Side-chain substitutions in a minibinder against a Nocardia DUF4232 domain-containing protein

Target sequence: MSLKNGRAQRFSVRTGVVAAATIGAVIGLTGPAAAGTTDPAVQFTPTLTRLPGSNCAAIINAETTPQPRSGEFAVKVTITRTGESCGAFRIAVNWRNLDSGSTGGQSDRVDENGVLEQPGGVITGMGMGPGRGRVEAWIDPTDESYPQRQDLEHIAGTVSVTLG

Starting binder sequence: DDEEKKARKRKRREIRFLEKFLEKVEKDGGDEDEEYEYDVKYKVKDDDEEEEYDYKIKVKASPKTIKRYLNLILDGLKN

Computed backbone of the complex, before any changes:
């Protein structure tokens, strides 16, 4: 797919451009300021989603949070819903480690009051350890269908971070 | 209260984002159901601070569908 009339500009400072072309450059061009377990929070682009219910939708803002172990991250989500009597749903954080090729993710339930069941609004757990490297992550809201959850109609928020 | 103040700031930021995203979709979106990439850049002034945001958003949906989402959420936030 080619871009018809949009302009693709990267906000290079915010995205943390990584130049892996030289031996010493496996750590980005601006250094490792965004790497490691003490990294500052990095914002996802906002996720927009339909929710179960009549005229229900949400904007989900998310940011990474540092974790004690190297190669792990968590995601704090903030959910703003619109509509009346919107149903429960799930938020999945999916990721890919571009250096190792590993993929994975973690999901959590948001109840009918719009509250993430994980305390503090933080998605964390065994699925949130991509390992060290350049990691891309994105938000996939889903329903609660069985046996397979179905994606809600959405625009996924994304983030790129280097985990050290 | 600090929590109420934070919620109001967040809401202003969300509204500003949605307004700018809608503006970009209206300006740069085509008519076809294709993958589009939008550069959404905006500033939010809170008290004595100005925050700047610059998002690159890839969307695989028609501009009509995106506008419907944006307007649905905007209308809900502004009420």

The 79-residue binder lay across the target's strands and adjoining loops. Its two helices and second strand covered a nonpolar patch formed by target Pro46, Leu48, Ala57, Ile59 and Ile155, bordered by polar groups such as target Arg50, Asn61 and Thr80. All structures and binding effects here were computed, and none was tested experimentally. Each trial modified the incumbent, the best design up to that point. Residues belong to the binder unless assigned to the target.

Trial 1 changed Glu14 to Leu and Glu32 to Val. Glu14, in the first helix, rested against target Ile59 and hydrogen-bonded to target Asn61 and Thr80; loop residue Glu32 had no stable contact. The pair was predicted to be severely damaging. No reliable binding arrangement emerged, possibly because leucine cannot supply those hydrogen bonds.

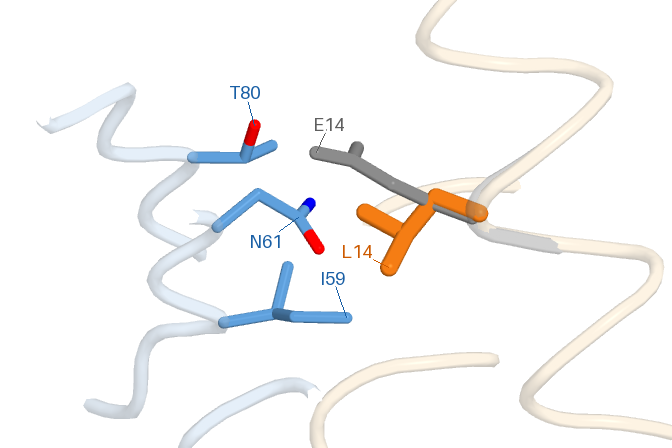
Glu14 to Leu, overlaid on the earlier pose, with the old side chain gray, the new one orange, and target Ile59, Asn61 and Thr80 blue. Only one of the repeated predictions is pictured each time, with dashes for its possible hydrogen bonds; the text goes by what most predictions agree on, which may be fewer bonds.

Trial 2 changed the same Glu14 to Asn, along with Tyr53 to Phe in the second strand, where tyrosine grazed target Arg14. Predicted affinity rose, and both substitutions were kept. The binder shifted, with Asn14 retaining the contact with target Ile59 and the bond to target Asn61, while Phe53 had no lasting partner. A shorter, neutral side chain may suit position 14, although neither substitution was tried alone.

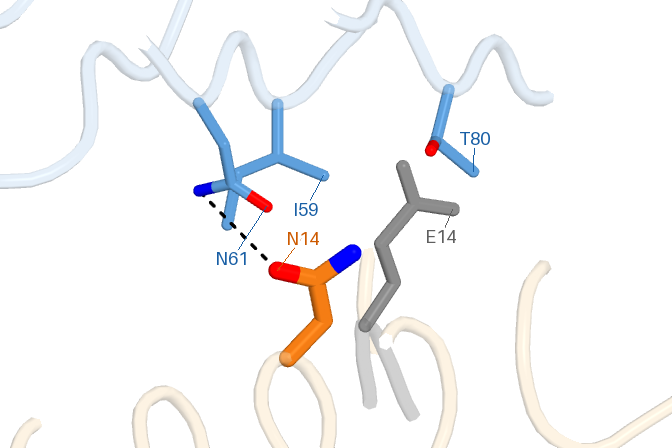
Glu14 to Asn beside target Ile59, Asn61 and Thr80.

Trial 3 changed Asn14 to Arg and Asp54 to Glu. Asn14 met target Ile59 and Asn61, whereas Asp54, in the second strand, had no consistent contact. Predicted binding was sharply reduced. The binder could not be placed reliably, perhaps because arginine is too long for this spot.

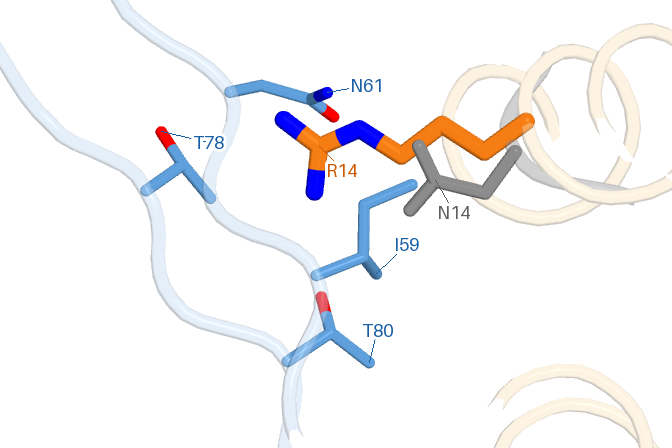
Asn14 to Arg, overlaid on the earlier pose, near target Ile59, Asn61, Thr78 and Thr80.

Trial 4 changed the noncontacting Asp54 to Lys, and Lys58 to Arg farther along the strand, where lysine brushed target Gly16. The pair was predicted to be neutral and was not retained. Lys54 stayed free, Arg58 skimmed target Gln9, and a shift brought Leu70 against target Leu48. A negative charge at position 54 appeared dispensable.

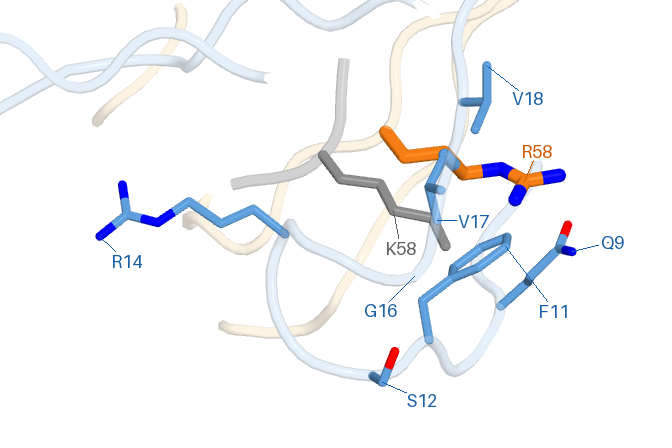
Lys58 to Arg near target Gln9, Phe11 and Gly16.

Trial 5 combined Arg10 to Gln with Asp54 to Glu. Of the old residues, only Arg10, in the first helix, held a contact, against target Thr78. Predicted affinity fell steeply. Gln10 instead touched and hydrogen-bonded to target Asn61, and Tyr55 left target Thr45 as the binder moved. Arginine's reach may have mattered, though Glu54 could share the blame.

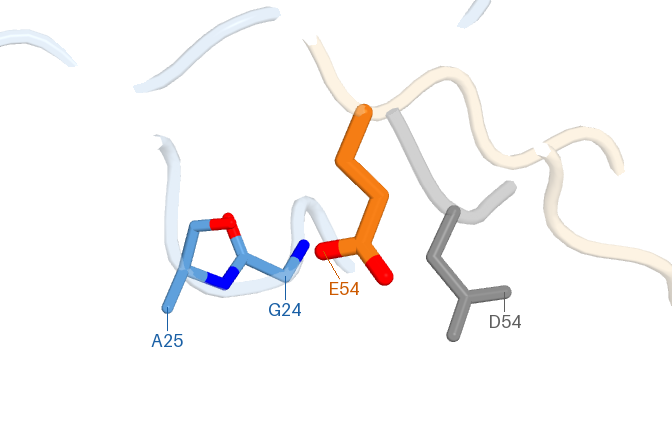
Asp54 to Glu near target Gly24 and Ala25, with the old binder overlaid on the new pose.

Trial 6 changed Asn14 to Thr and Asp54 to Ser, replacing the partner of target Asn61 and an unengaged residue. The pair was predicted to be strongly deleterious. Thr14 still touched target Ile59 but made no hydrogen bond, suggesting that its hydroxyl fell short. New contacts from Ile66 to target Ile155 and from Leu70 to target Leu48 did not compensate.

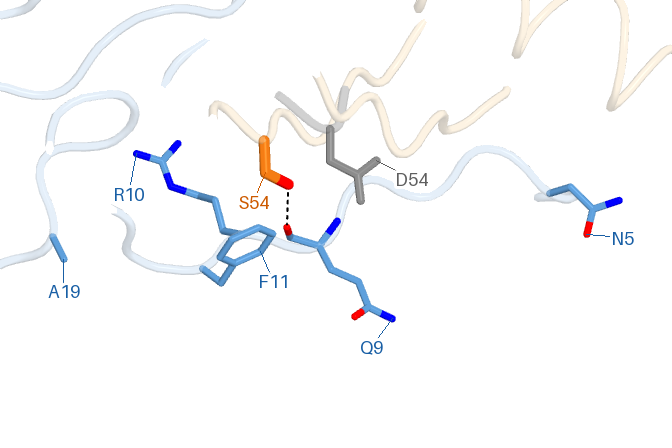
Asp54 to Ser near target Asn5, Gln9, Arg10, Phe11 and Ala19.

Trial 7 changed only Ala61 to Gln, at a loop position with no regular target partner. Predicted binding was improved, and the variant became the incumbent. Gln61 hydrogen-bonded to the backbone of target His154, and in the adjusted pose Ile66 met target Ile155. The longer polar side chain probably anchored the binder to a target loop beyond alanine's reach.

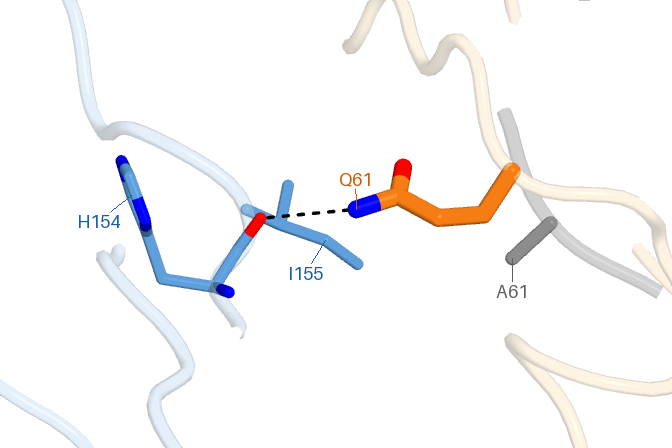
Ala61 to Gln beside target His154 and Ile155.

Trial 8 changed Glu52 to Lys and Gln61 to Gly. Strand residue Glu52 lightly touched target Val18 and Ala19, while Gln61 held the backbone of target His154. Predicted affinity dropped greatly. No dependable complex was obtained; glycine removes the bonding side chain and may loosen the loop, although the charge reversal could also have contributed.

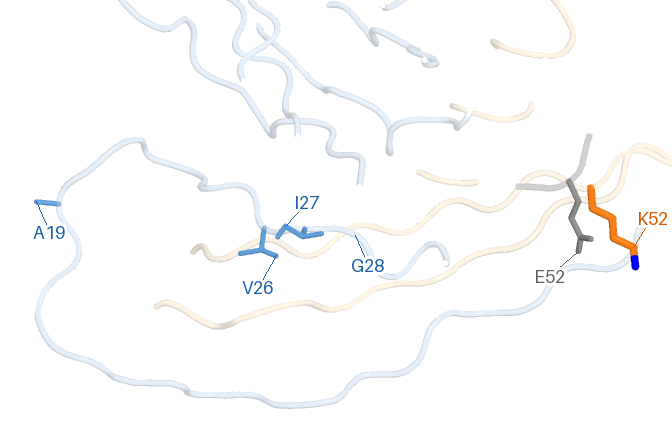
Glu52 to Lys near target Ala19, Val26, Ile27 and Gly28.

Trial 9 changed Lys58 to Tyr and Tyr69 to Leu. In the incumbent, Lys58 hydrogen-bonded to the backbone of target Phe11. Tyr69, in the second helix, lay against target Arg50, Glu153, His154 and Ile155, hydrogen-bonding to the glutamate. The pair was predicted to be advantageous and was carried forward. Tyr58 made no steady contact, but Leu69 nestled among target Leu48, Thr49, Arg50 and Ile155. As the binder shifted, Phe17, Phe21 and Ile73 picked up target Leu48, Ile155 and Ile59, respectively. Better nonpolar packing plausibly outweighed the lost hydrogen bonds, including one from Asn14 to target Thr80 that appeared in only some models.

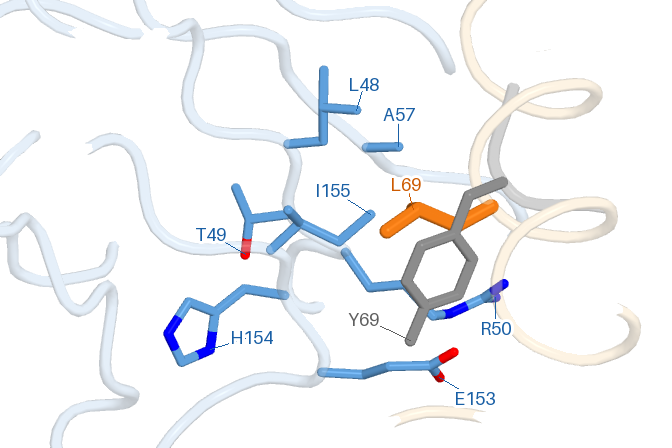
Tyr69 to Leu among target Leu48, Thr49, Arg50, Glu153 and Ile155.

Trial 10 changed Asn14 to Glu, beside target Ile59 and Asn61, and Leu69 to Ala, in the cluster around target Leu48. The result was predicted to be highly damaging, with no trustworthy placement of the binder. Because the starting design had accommodated Glu14, loss of leucine's bulk seemed the likelier cause.

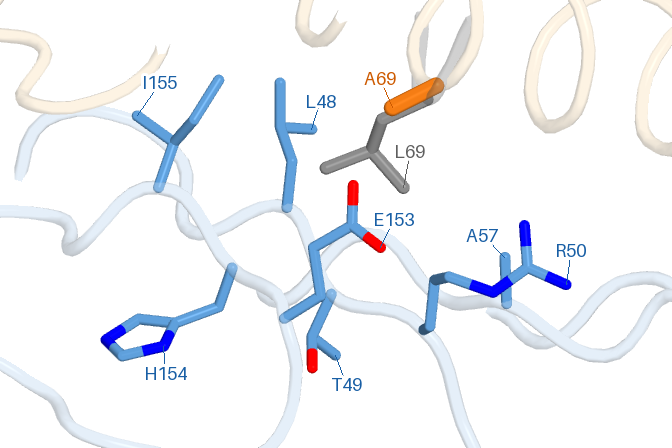
Leu69 to Ala, overlaid on the earlier pose, near target Leu48, Thr49, Arg50 and Ile155.

Trial 11 changed only Leu18 to Thr, in the first helix, where leucine leaned on target Leu48. Predicted binding was drastically reduced, and the model found no convincing pose. Threonine is smaller, more polar and less suited to helices, so it may have weakened both the hydrophobic contact and the helix.

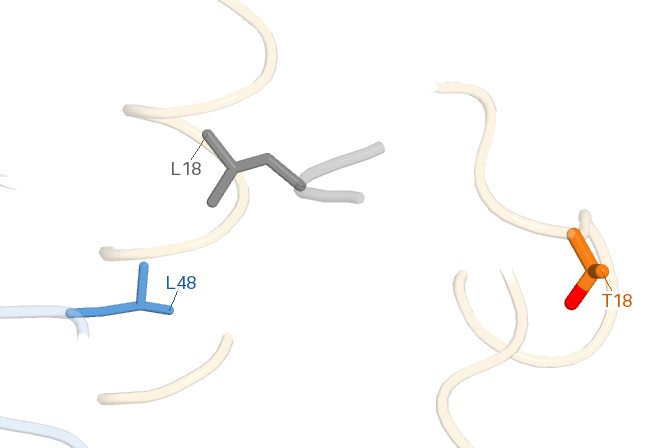
Leu18 to Thr, overlaid on the earlier pose, beside target Leu48.

Trial 12 paired Arg10 to Glu with Leu69 to Ala, altering the contacts with target Thr78 and the patch around target Leu48. Predicted affinity fell far below the incumbent's. Glu10 kept target Thr78 and bonded to target Asn61, and Asn14 bonded to target Thr80. However, Ala69 lost hold of the target, and Phe21, Leu72 and Ile73 each shed a contact. Added hydrogen bonds apparently could not replace that packing.

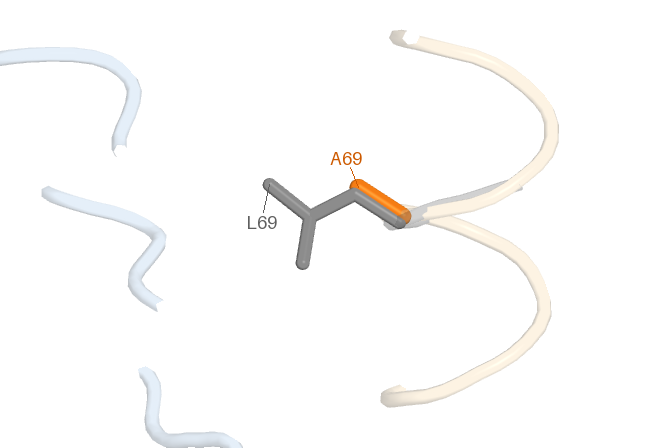
Leu69 to Ala, with the old binder overlaid on the new pose and no target residue near enough to draw.

Trial 13 combined Lys56 to Gln, at a strand position grazing target Thr45, with Leu69 to Ala, beside target Leu48 and Ile155. The pair was predicted to be severely deleterious, leaving the binding arrangement uncertain. Ala69 had now fared badly with three different companions, which implicated it without isolating it.

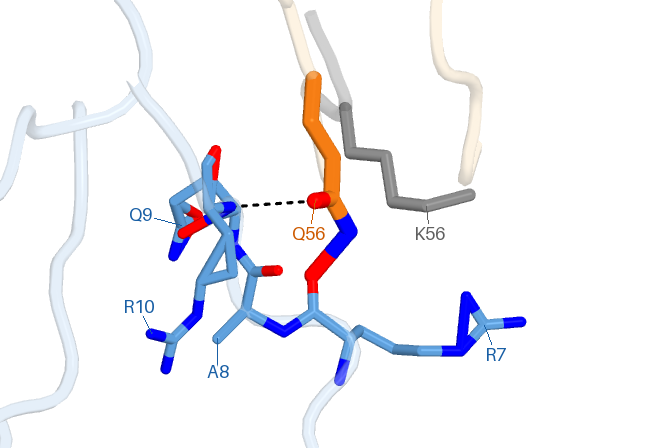
Lys56 to Gln near target Arg7, Ala8, Gln9 and Arg10.

Trial 14 changed Ile73 to Thr and Gly76 to Leu in the second helix. Ile73 covered target Leu48, Ala57 and Ile59, while Gly76 just reached target Thr82. Predicted binding was reduced. Leu76 settled against target Thr82, but Thr73 made only glancing contacts, and Phe21, Val59 and Leu72 each lost one. The gain at the edge probably failed to offset looser central packing.

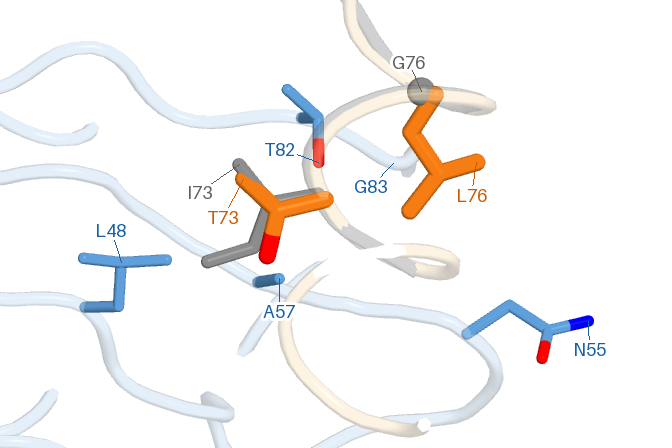
Ile73 to Thr and Gly76 to Leu near target Leu48, Ala57 and Thr82, with the old binder overlaid on the new pose.

Trial 15 changed Leu18 to Phe and Tyr58 to Asp. Leu18 touched target Leu48; Tyr58 had no fixed partner. Predicted affinity fell sharply. Phe18 reached target Leu48 and Ile59, Leu70 gained target Leu48, and Asp58 stayed free, so the contacts did not explain the loss.

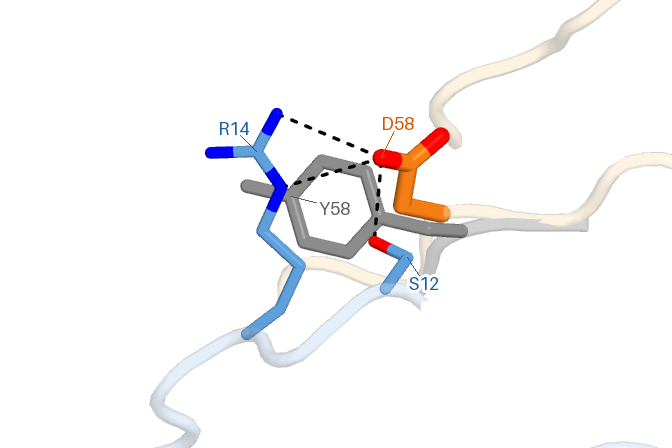
Tyr58 to Asp near target Ser12 and Arg14, with the old binder overlaid on the new pose.

Trial 16 changed Asn14 to Gln, beside target Ile59 and Asn61, and Glu37 to Val, at a noncontacting position in the first strand. Predicted binding was essentially unchanged, and the incumbent stood. Gln14 preserved both interactions and added a bond to target Thr80, Val37 brushed target Ala8, and Glu34 formed a salt bridge with target Arg7. Either amide seemed acceptable at position 14.

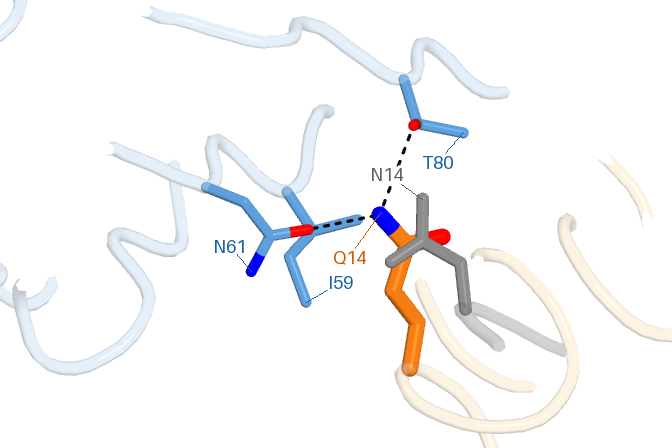
Asn14 to Gln beside target Ile59, Asn61 and Thr80.

The best design came from trial 9 and carried Glu14 to Asn, Tyr53 to Phe, Lys58 to Tyr, Ala61 to Gln and Tyr69 to Leu. Its interface was modeled with confidence, and its predicted binding was far better than at the start.

Final binder sequence: DDEEKKARKRKRRNIRFLEKFLEKVEKDGGDEDEEYEYDVKYKVKDDDEEEEFDYKIYVKQSPKTIKRLLNLILDGLKN

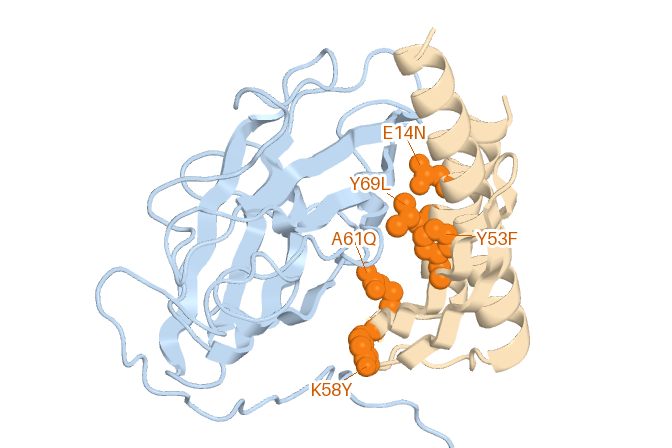
The final complex, with the target pale blue, the binder pale orange, and side chains that differ from the start as orange spheres.

Overall, the predictions favored hydrophobic cover over target Leu48, Ala57, Ile59 and Ile155, supplied by Leu18, Leu69 and Ile73 together with Phe17 and Phe21, which were never varied. Around this core, they favored an amide at position 14 bonding to target Asn61, glutamine at 61 reaching the backbone of target His154, and, less certainly, arginine at 10 against target Thr78. They disfavored designs with small or polar residues in the core, glycine at 61, or leucine, arginine or threonine at 14, and extra contacts alone did not ensure a gain. Only Ala61 to Gln and Leu18 to Thr were tried singly, so the other preferences remain inferences from paired substitutions.